# Design review: a nanobody against a DUF7660 protein

The binder covers a largely helical surface of a DUF7660 domain-containing protein from Bacteroidota, where tyrosines and aliphatic side chains lie among charged and polar ones. All structures and binding effects here are computed estimates, untested by experiment.

Target: MGNNTLPEEVTDRKSFVEFCNSLRTEFNADNDSWKNNTLSTFLEALESYANDIQGYYNNNHLGINADIPTWRTFAAILRGASIYE

Starting nanobody: QVQLVESGGGSVQAGGSLRLSCAASGSTSRIQLYGWFRQAPGKEREGVAALVKATGKTYYANSVKGRFTVSLDNAKNTVYLQMNSLKPEDTALYYCAAVHMPLGSVFSPNNYDYWGQGTQVTVSA

Co-folded model of the target and the binder:
């Protein structure tokens, strides 16, 4: 019964929809847990993390090219935007 | 920054139980994943268990499934590892780890940014 909450597990459109549902559920339950809990701050963080994520992939030794669009990378950017600064 | 402090290690006979604790402090609201790792002498650090903070979803290495349980007390920012039916091969230094933005395998040490000092678990035959 686990939610699809980790970007590594997001591999197709269906798992991406499930991932988005878990983000929405988390926010609605306690939006103060998100550092970026307004649309403006979330979008700013989304831009910043999308720009920086290749470095994080490299530091984690994942061998992922962030310039290749994948459901996993889209999920990772969304997950990070909730707290990235 | 996050600080992690483990406790609860010790010596126990095979078949026994121990509960490890990991107290988190600092920017704990940003933690998205906790992990437990262990390292036996001469071996590489290996992932044992993990817990997703937001959902409580748990992951276990095959070697510990059914024997170990990871849990979180959010009010205390404390992660626990309940270790039952301990075996001599569970002898190791156990580490708590945490990360804000988990990108890879929950069992890969490279995917965790913050680490505790470790607590020793020794299981005698």
């Amino acid at each position: 019964m686990g939610n699809n909450t980790l970007p590594e597990e997001v591999t197709d459109r269906k798992s991406f929809v499930e991932f988005c549902n878990s983000l929405r559920t988390e926010f609605n339950a306690d939006n103060d847990s998100w550092k970026n809990n307004t649309l403006s701050t979330f979008l700013e963080a989304l831009e910043s993390y999308a720009n920086d994520i290749q470095g994080y992939y490299n530091n984690n030794h994942l061998g992922i090219n962030a310039d290749i669009p994948t459901w996993r990378t889209f999920a990772a950017i969304l997950r990070g935007a909730s707290i990235y600064e | 920054q996050v600080q992690l402090v483990e406790s609860g290690g010790g010596s126990v006979q095979a078949g026994g139980s121990l509960r490890l604790s990991c107290a988190a402090s600092g920017s704990t609201s940003r933690i998205q994943l906790y992990g437990w790792f262990r390292q036996a002498p001469g071996k590489e650090r290996e992932g044992v268990a993990a817990l997703v903070k937001a959902t409580g979803k748990t992951y276990y290495a095959n070697s510990v499934k059914g024997r170990f349980t990871v849990s979180l007390d959010n009010a205390k920012n404390t992660v626990y590892l309940q270790m039952n039916s301990l075996k001599p091969e569970d002898t190791a230094l156990y580490y708590c780890a945490a990360v804000h933005m988990p990108l890879g395998s929950v069992f890969s040490p490279n995917n965790y940014d913050y680490w505790g000092q470790g607590t020793q678990v020794t299981v005698s035959a």

Numbering is sequential along each chain, with no antibody scheme applied. Mutations are always in the binder, and each mutant is compared with its parent, the best design up to that point.

## CDR3 and CDR2

Against the target, p.Met101Val makes for a far worse predicted binder. The parent's Met101, in CDR3, nestles among target Tyr49, Tyr56, Gly80, Ile83 and Tyr84, while the mutant cannot be placed reliably. Short, branched valine probably lacks the reach to fill this hydrophobic site.

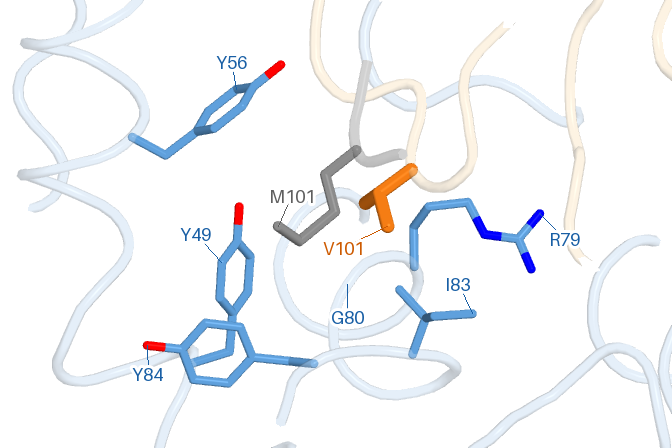
Close-up of p.Met101Val near target Tyr49, Tyr56 and Ile83, with the old side chain gray, the new one orange and target residues blue. These views use one predicted model apiece and draw its polar contacts as dashes; some don't hold up in repeat predictions, and the text doesn't count them.

The predicted effect of p.Lys53Arg/p.Thr55Leu on binding is an improvement. In CDR2, Lys53 has no steady partner, whereas arginine grazes target Ser33. Position 55 moves from target Thr5 to Thr25, plausibly offering more nonpolar surface. Neither mutation can be credited alone, and both pass into the new parent.

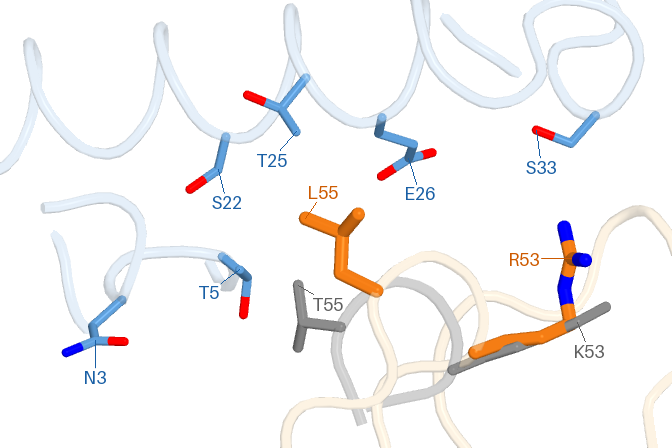
The p.Lys53Arg/p.Thr55Leu mutations with target Thr5, Thr25 and Ser33.

Should p.Leu103Gln/p.Asn110Arg be adopted, the target is expected to be held much more weakly. In the parent's CDR3, Leu103 lies against target Tyr56 and Tyr57 and makes a backbone hydrogen bond to target Arg72, while Asn110 meets target Asn60 and His61. No dependable complex emerges. A polar amide may suit the tyrosines poorly, though the added arginine could also contribute.

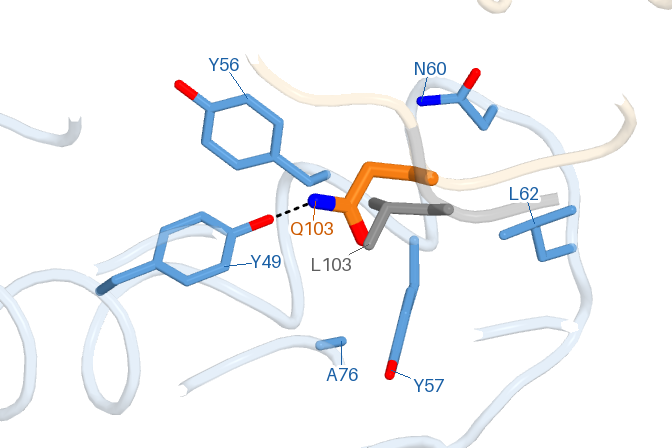
The p.Leu103Gln mutation with target Tyr56 and Tyr57.

## CDR1 together with CDR3

Put simply, p.Gln32Phe/p.Met101Pro is predicted to make this binder stick far less tightly. The parent's Gln32, in CDR1, hydrogen-bonds to target Arg79 and Ser82, which a phenylalanine side chain cannot do. Proline shortens residue 101 and constrains its backbone. Either could account for the uncertain binding mode.

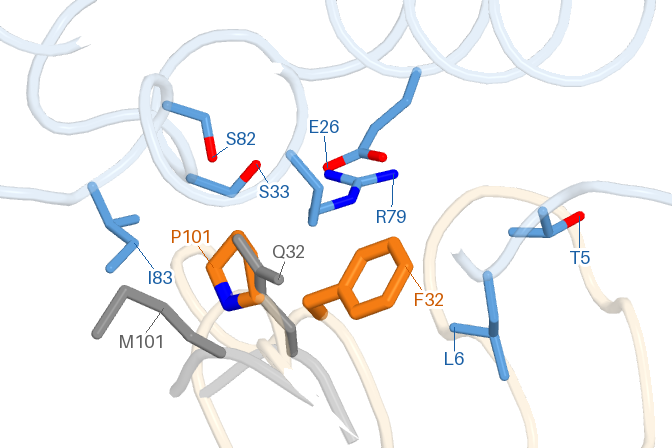
The p.Gln32Phe/p.Met101Pro mutations with target Arg79, Ser82 and Ile83.

Scoring p.Arg30Gly/p.Leu103Glu suggests much poorer predicted binding. The parent's Arg30, in CDR1, forms a salt bridge with target Glu85 and a hydrogen bond to the backbone of target Ile83. Glycine removes that side chain, and glutamate brings charge to the tyrosines around binder position 103. The mutant finds no convincing fit, and the two effects cannot be separated.

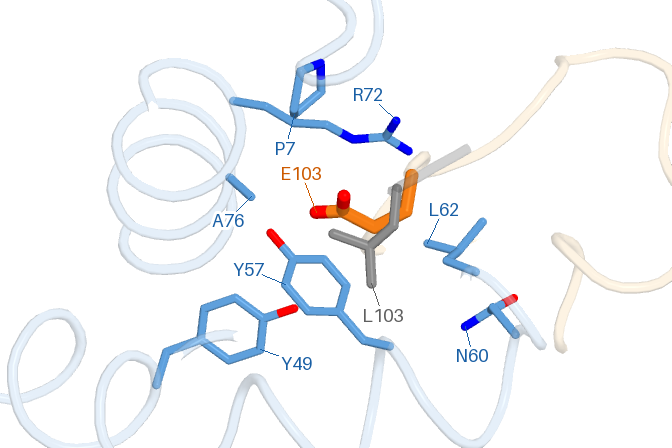
The p.Leu103Glu mutation with target Tyr49, Tyr57 and Arg72.

In the models, p.Gln32Trp/p.Asn110Gln makes for a much worse binder. Tryptophan exchanges the hydrogen bonds to target Arg79 and Ser82 for one to Glu26, and lies against target Thr5, Leu6 and Arg79. Binder Gln110 bonds to the backbone of target Asn60 but leaves His61. New contacts appear in CDR2, including a salt bridge from Arg53 to target Asp30, yet binder Val52 and Pro102 lose target Leu6, and binder Lys57 loses target Asn3. The bulky indole may disturb the seating around that leucine.

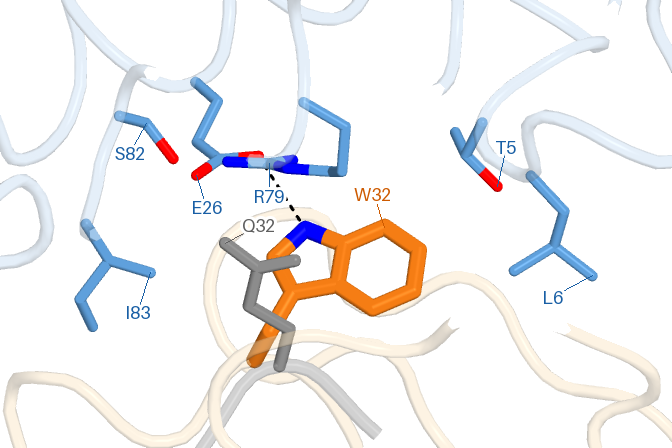
The p.Gln32Trp mutation with target Leu6, Glu26 and Arg79.

## The middle of CDR3

The computed effect of p.Gly104Tyr/p.Ser105Tyr is a large reduction in binding. Binder Gly104 only skims target Glu8, Leu62 and Arg72, and binder Ser105 skims Glu8. With two rings here, the complex is unresolved, perhaps because they crowd the target or reshape the loop.

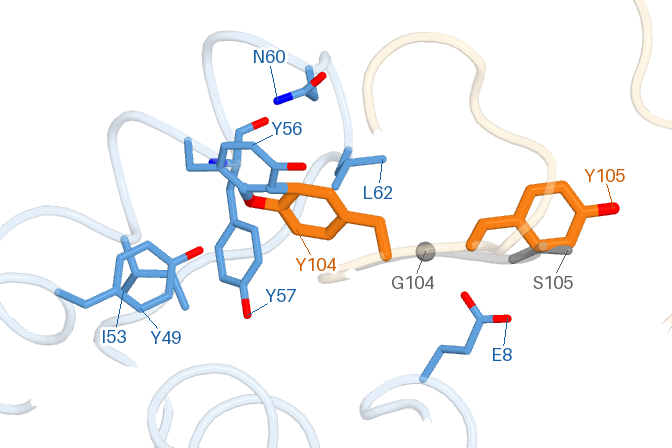
The p.Gly104Tyr/p.Ser105Tyr mutations with target Glu8, Tyr57 and Leu62.

With p.Leu103Tyr, the target is expected to be held far more weakly. Leucine's fit against target Tyr56 and Tyr57 gives way to no trustworthy arrangement. This lone mutation suggests that the site is selective about shape and that an aromatic neighborhood need not welcome another ring.

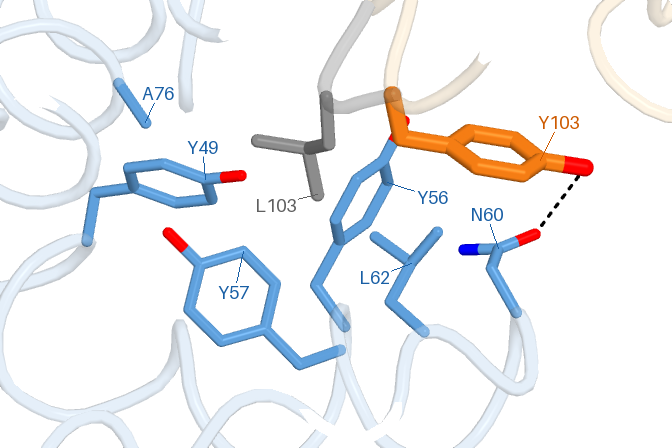
The p.Leu103Tyr mutation with target Tyr49, Tyr56 and Tyr57.

The p.Val52Ala/p.Gly104Trp mutant is predicted to stick much less tightly. Alanine trims the CDR2 side chain resting on target Leu6, while tryptophan adds bulk where glycine brushes target Glu8, Leu62 and Arg72. The mutant's position is uncertain, and lost packing and crowding are both plausible causes.

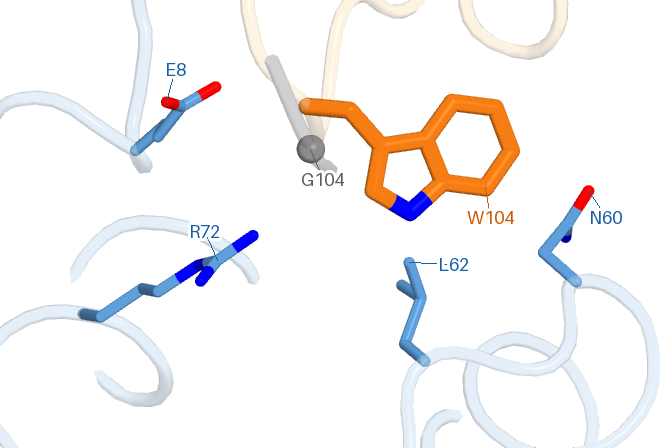
The p.Gly104Trp mutation with target Glu8, Leu62 and Arg72.

## CDR1 and CDR2 at the flanks

Scoring p.Arg30Tyr suggests better predicted binding. Arginine's salt bridge to target Glu85 and hydrogen bond to Ile83 are replaced by tyrosine packing against target Ser33, Lys35 and Ile83. Binder Leu55 also gains contact with target Ser22. A broad ring on these side chains may be worth more than polar bonds that compete with water. This mutant becomes the parent.

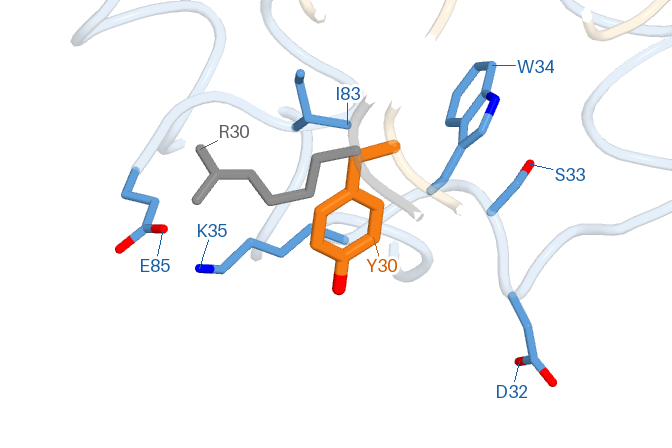
The p.Arg30Tyr mutation with target Ser33, Lys35, Ile83 and Glu85.

Against the target, p.Tyr59Lys/p.Leu103Gly makes for a far worse modeled binder. The parent's Tyr59, in CDR2, covers target Leu6 and Glu9 and hydrogen-bonds to the latter. Lysine could pair with Glu9 but lacks the ring, and glycine removes the side chain facing target Tyr56 and Tyr57. Either loss could explain why no reliable complex forms.

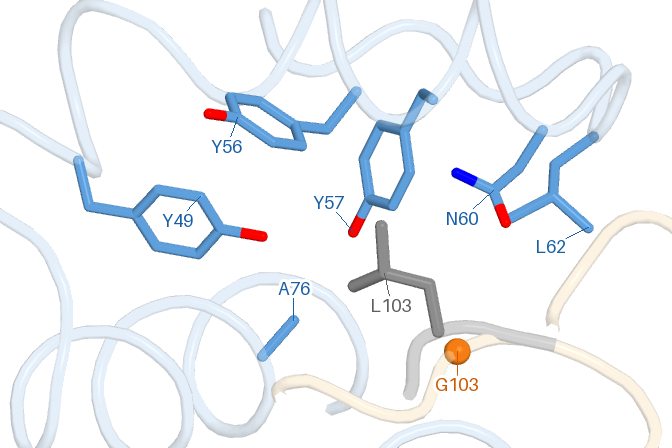
The p.Leu103Gly mutation, laid onto the earlier design's pose, with target Tyr56 and Tyr57.

The expected effect of p.Lys57Gln/p.Tyr59Phe on binding is a steep reduction. Both parent residues engage target Glu9, Lys57 through a salt bridge and Tyr59 through a hydrogen bond. Removing the charge and the hydroxyl together leaves the binder without a clear placement, suggesting that this acid needs at least one of them.

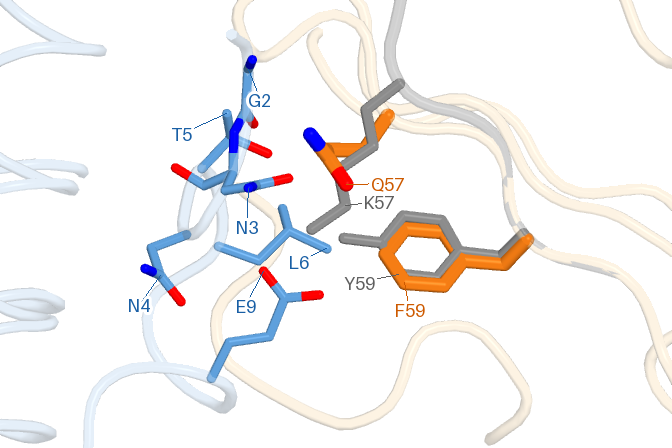
The p.Lys57Gln/p.Tyr59Phe mutations, laid onto the earlier design's pose, with target Leu6 and Glu9.

## Around target Leu6 and the tyrosines

Should p.Leu33Gln/p.Val106Leu be adopted, the predicted hold on the target is much weaker. Binder Leu33 in CDR1 and Val106 in CDR3 make only glancing contact with target Leu6, and the mutant has no credible docking. Such light contacts do not explain the loss; these residues may support the loops themselves.

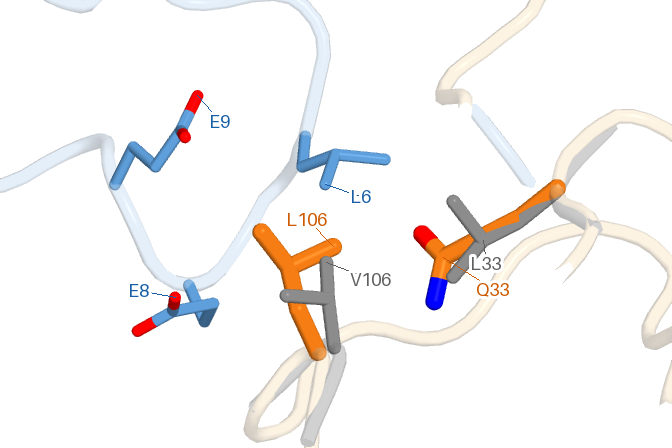
The p.Leu33Gln/p.Val106Leu mutations, laid onto the earlier design's pose, with target Leu6, Glu8 and Glu9.

Put simply, p.Leu103Val is predicted to make the binder stick far less tightly. Valine keeps the contacts with target Tyr56, Tyr57 and Arg72 and adds Asn60 and Leu62. Binder Ser105 gains a backbone hydrogen bond to target Glu8, and binder Asn110 and Asn111 engage target Asn60, but binder Pro102 loses target Leu6. The contacts do not readily explain so large a drop, although the loop may settle less favorably around the shorter side chain.

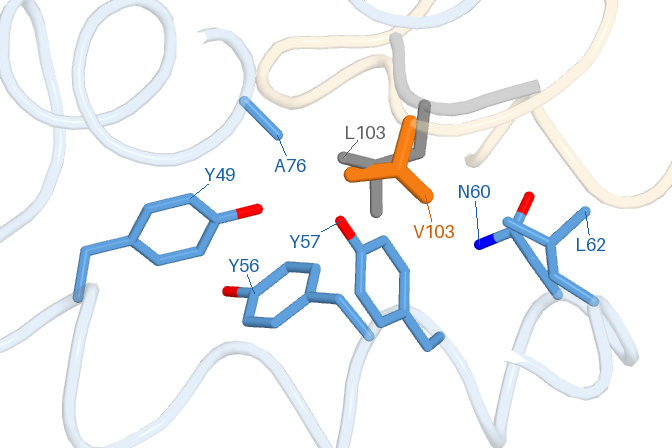
The p.Leu103Val mutation with target Tyr56, Tyr57, Asn60 and Leu62.

Scoring p.Arg53Lys/p.Leu103Glu points to much poorer predicted binding, with no well-defined complex. Restoring lysine alters only a faint contact with target Ser33. Glutamate in place of the leucine against target Tyr56 and Tyr57 is the likelier cause, though it is not tested alone.

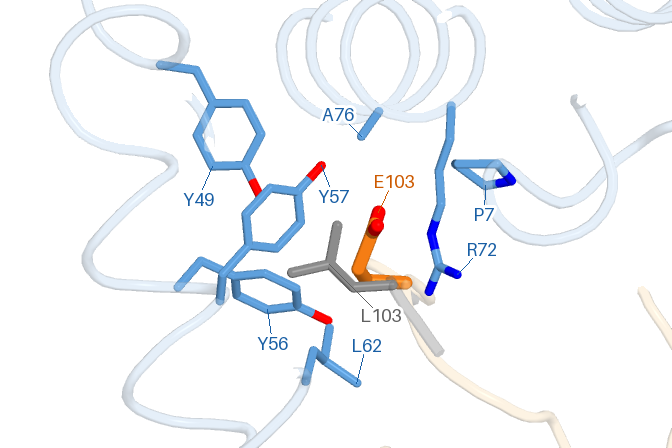
The p.Leu103Glu mutation with target Tyr56, Tyr57 and Arg72.

By prediction, p.Leu103Ser makes for a far worse binder, whose orientation remains unsettled. Small, polar serine presumably cannot cover target Tyr56 and Tyr57 as leucine does. Together with the tyrosine and valine mutants, this suggests a need for leucine's size and shape as well as its hydrophobicity.

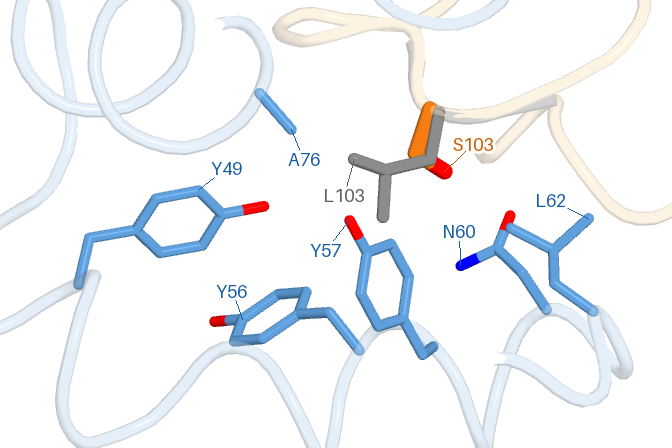
The p.Leu103Ser mutation, laid onto the earlier design's pose, with target Tyr56 and Tyr57.

## The rim of the interface

The computed effect of p.Ser29Arg/p.Asn111Thr on binding is an improvement. In CDR1, Ser29 brushes target Ser33, and arginine extends that light contact to target Asp32. In CDR3, residue 111 only grazes target Asn60 before and after. Positive charge near the aspartate may help, but these slight contacts do not settle the cause. Both mutations are kept.

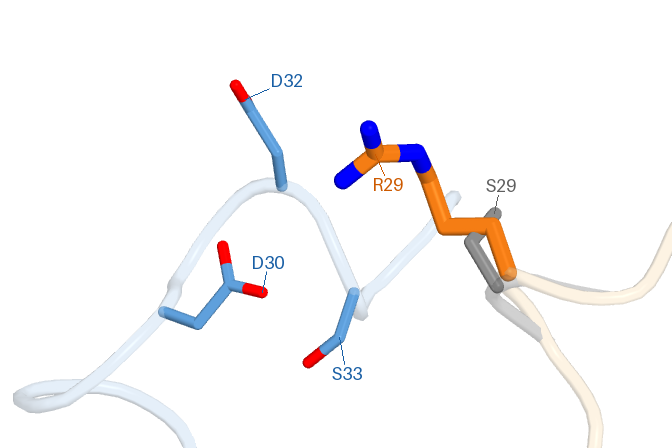
The p.Ser29Arg mutation with target Asp30, Asp32 and Ser33.

## What the target wants

The best design overall carries p.Ser29Arg/p.Arg30Tyr/p.Lys53Arg/p.Thr55Leu/p.Asn111Thr. It is predicted to bind far better than the starting nanobody, with a confidently modeled interface.

Final nanobody: QVQLVESGGGSVQAGGSLRLSCAASGSTRYIQLYGWFRQAPGKEREGVAALVRALGKTYYANSVKGRFTVSLDNAKNTVYLQMNSLKPEDTALYYCAAVHMPLGSVFSPNTYDYWGQGTQVTVSA

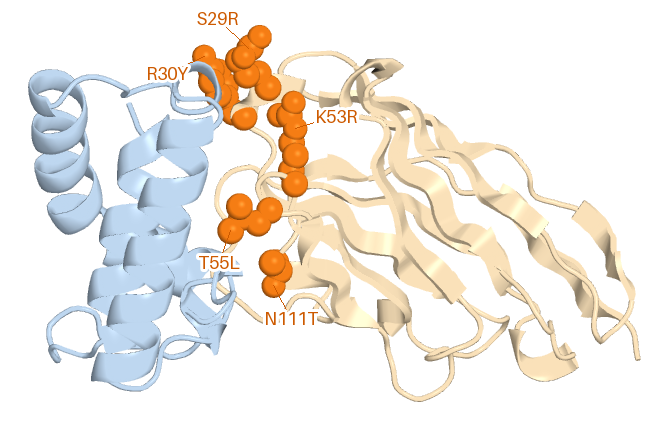
The final complex, with the target pale blue, the binder pale orange and side chains that differ from the start as orange spheres.

The predictions favor preserving two hydrophobic anchors in CDR3: long, flexible Met101 among target Tyr49, Tyr56, Gly80, Ile83 and Tyr84, and Leu103 against target Tyr56 and Tyr57. With support only from paired mutations, they also favor binder Gln32 bonding to target Arg79 and Ser82, and binder Lys57 and Tyr59 engaging target Glu9. Binder Val52 and Pro102 are best kept in contact with target Leu6.

The predicted gains lie around the edge. An aromatic ring at binder position 30, against target Ser33, Lys35 and Ile83, is the one gain traced to a single mutation; Arg53 with Leu55, and Arg29 with Thr111, are favored as pairs. The models argue against shortening either anchor, placing polar or aromatic residues at binder position 103, adding bulky rings at 32, 104 or 105, and removing both partners of target Glu9.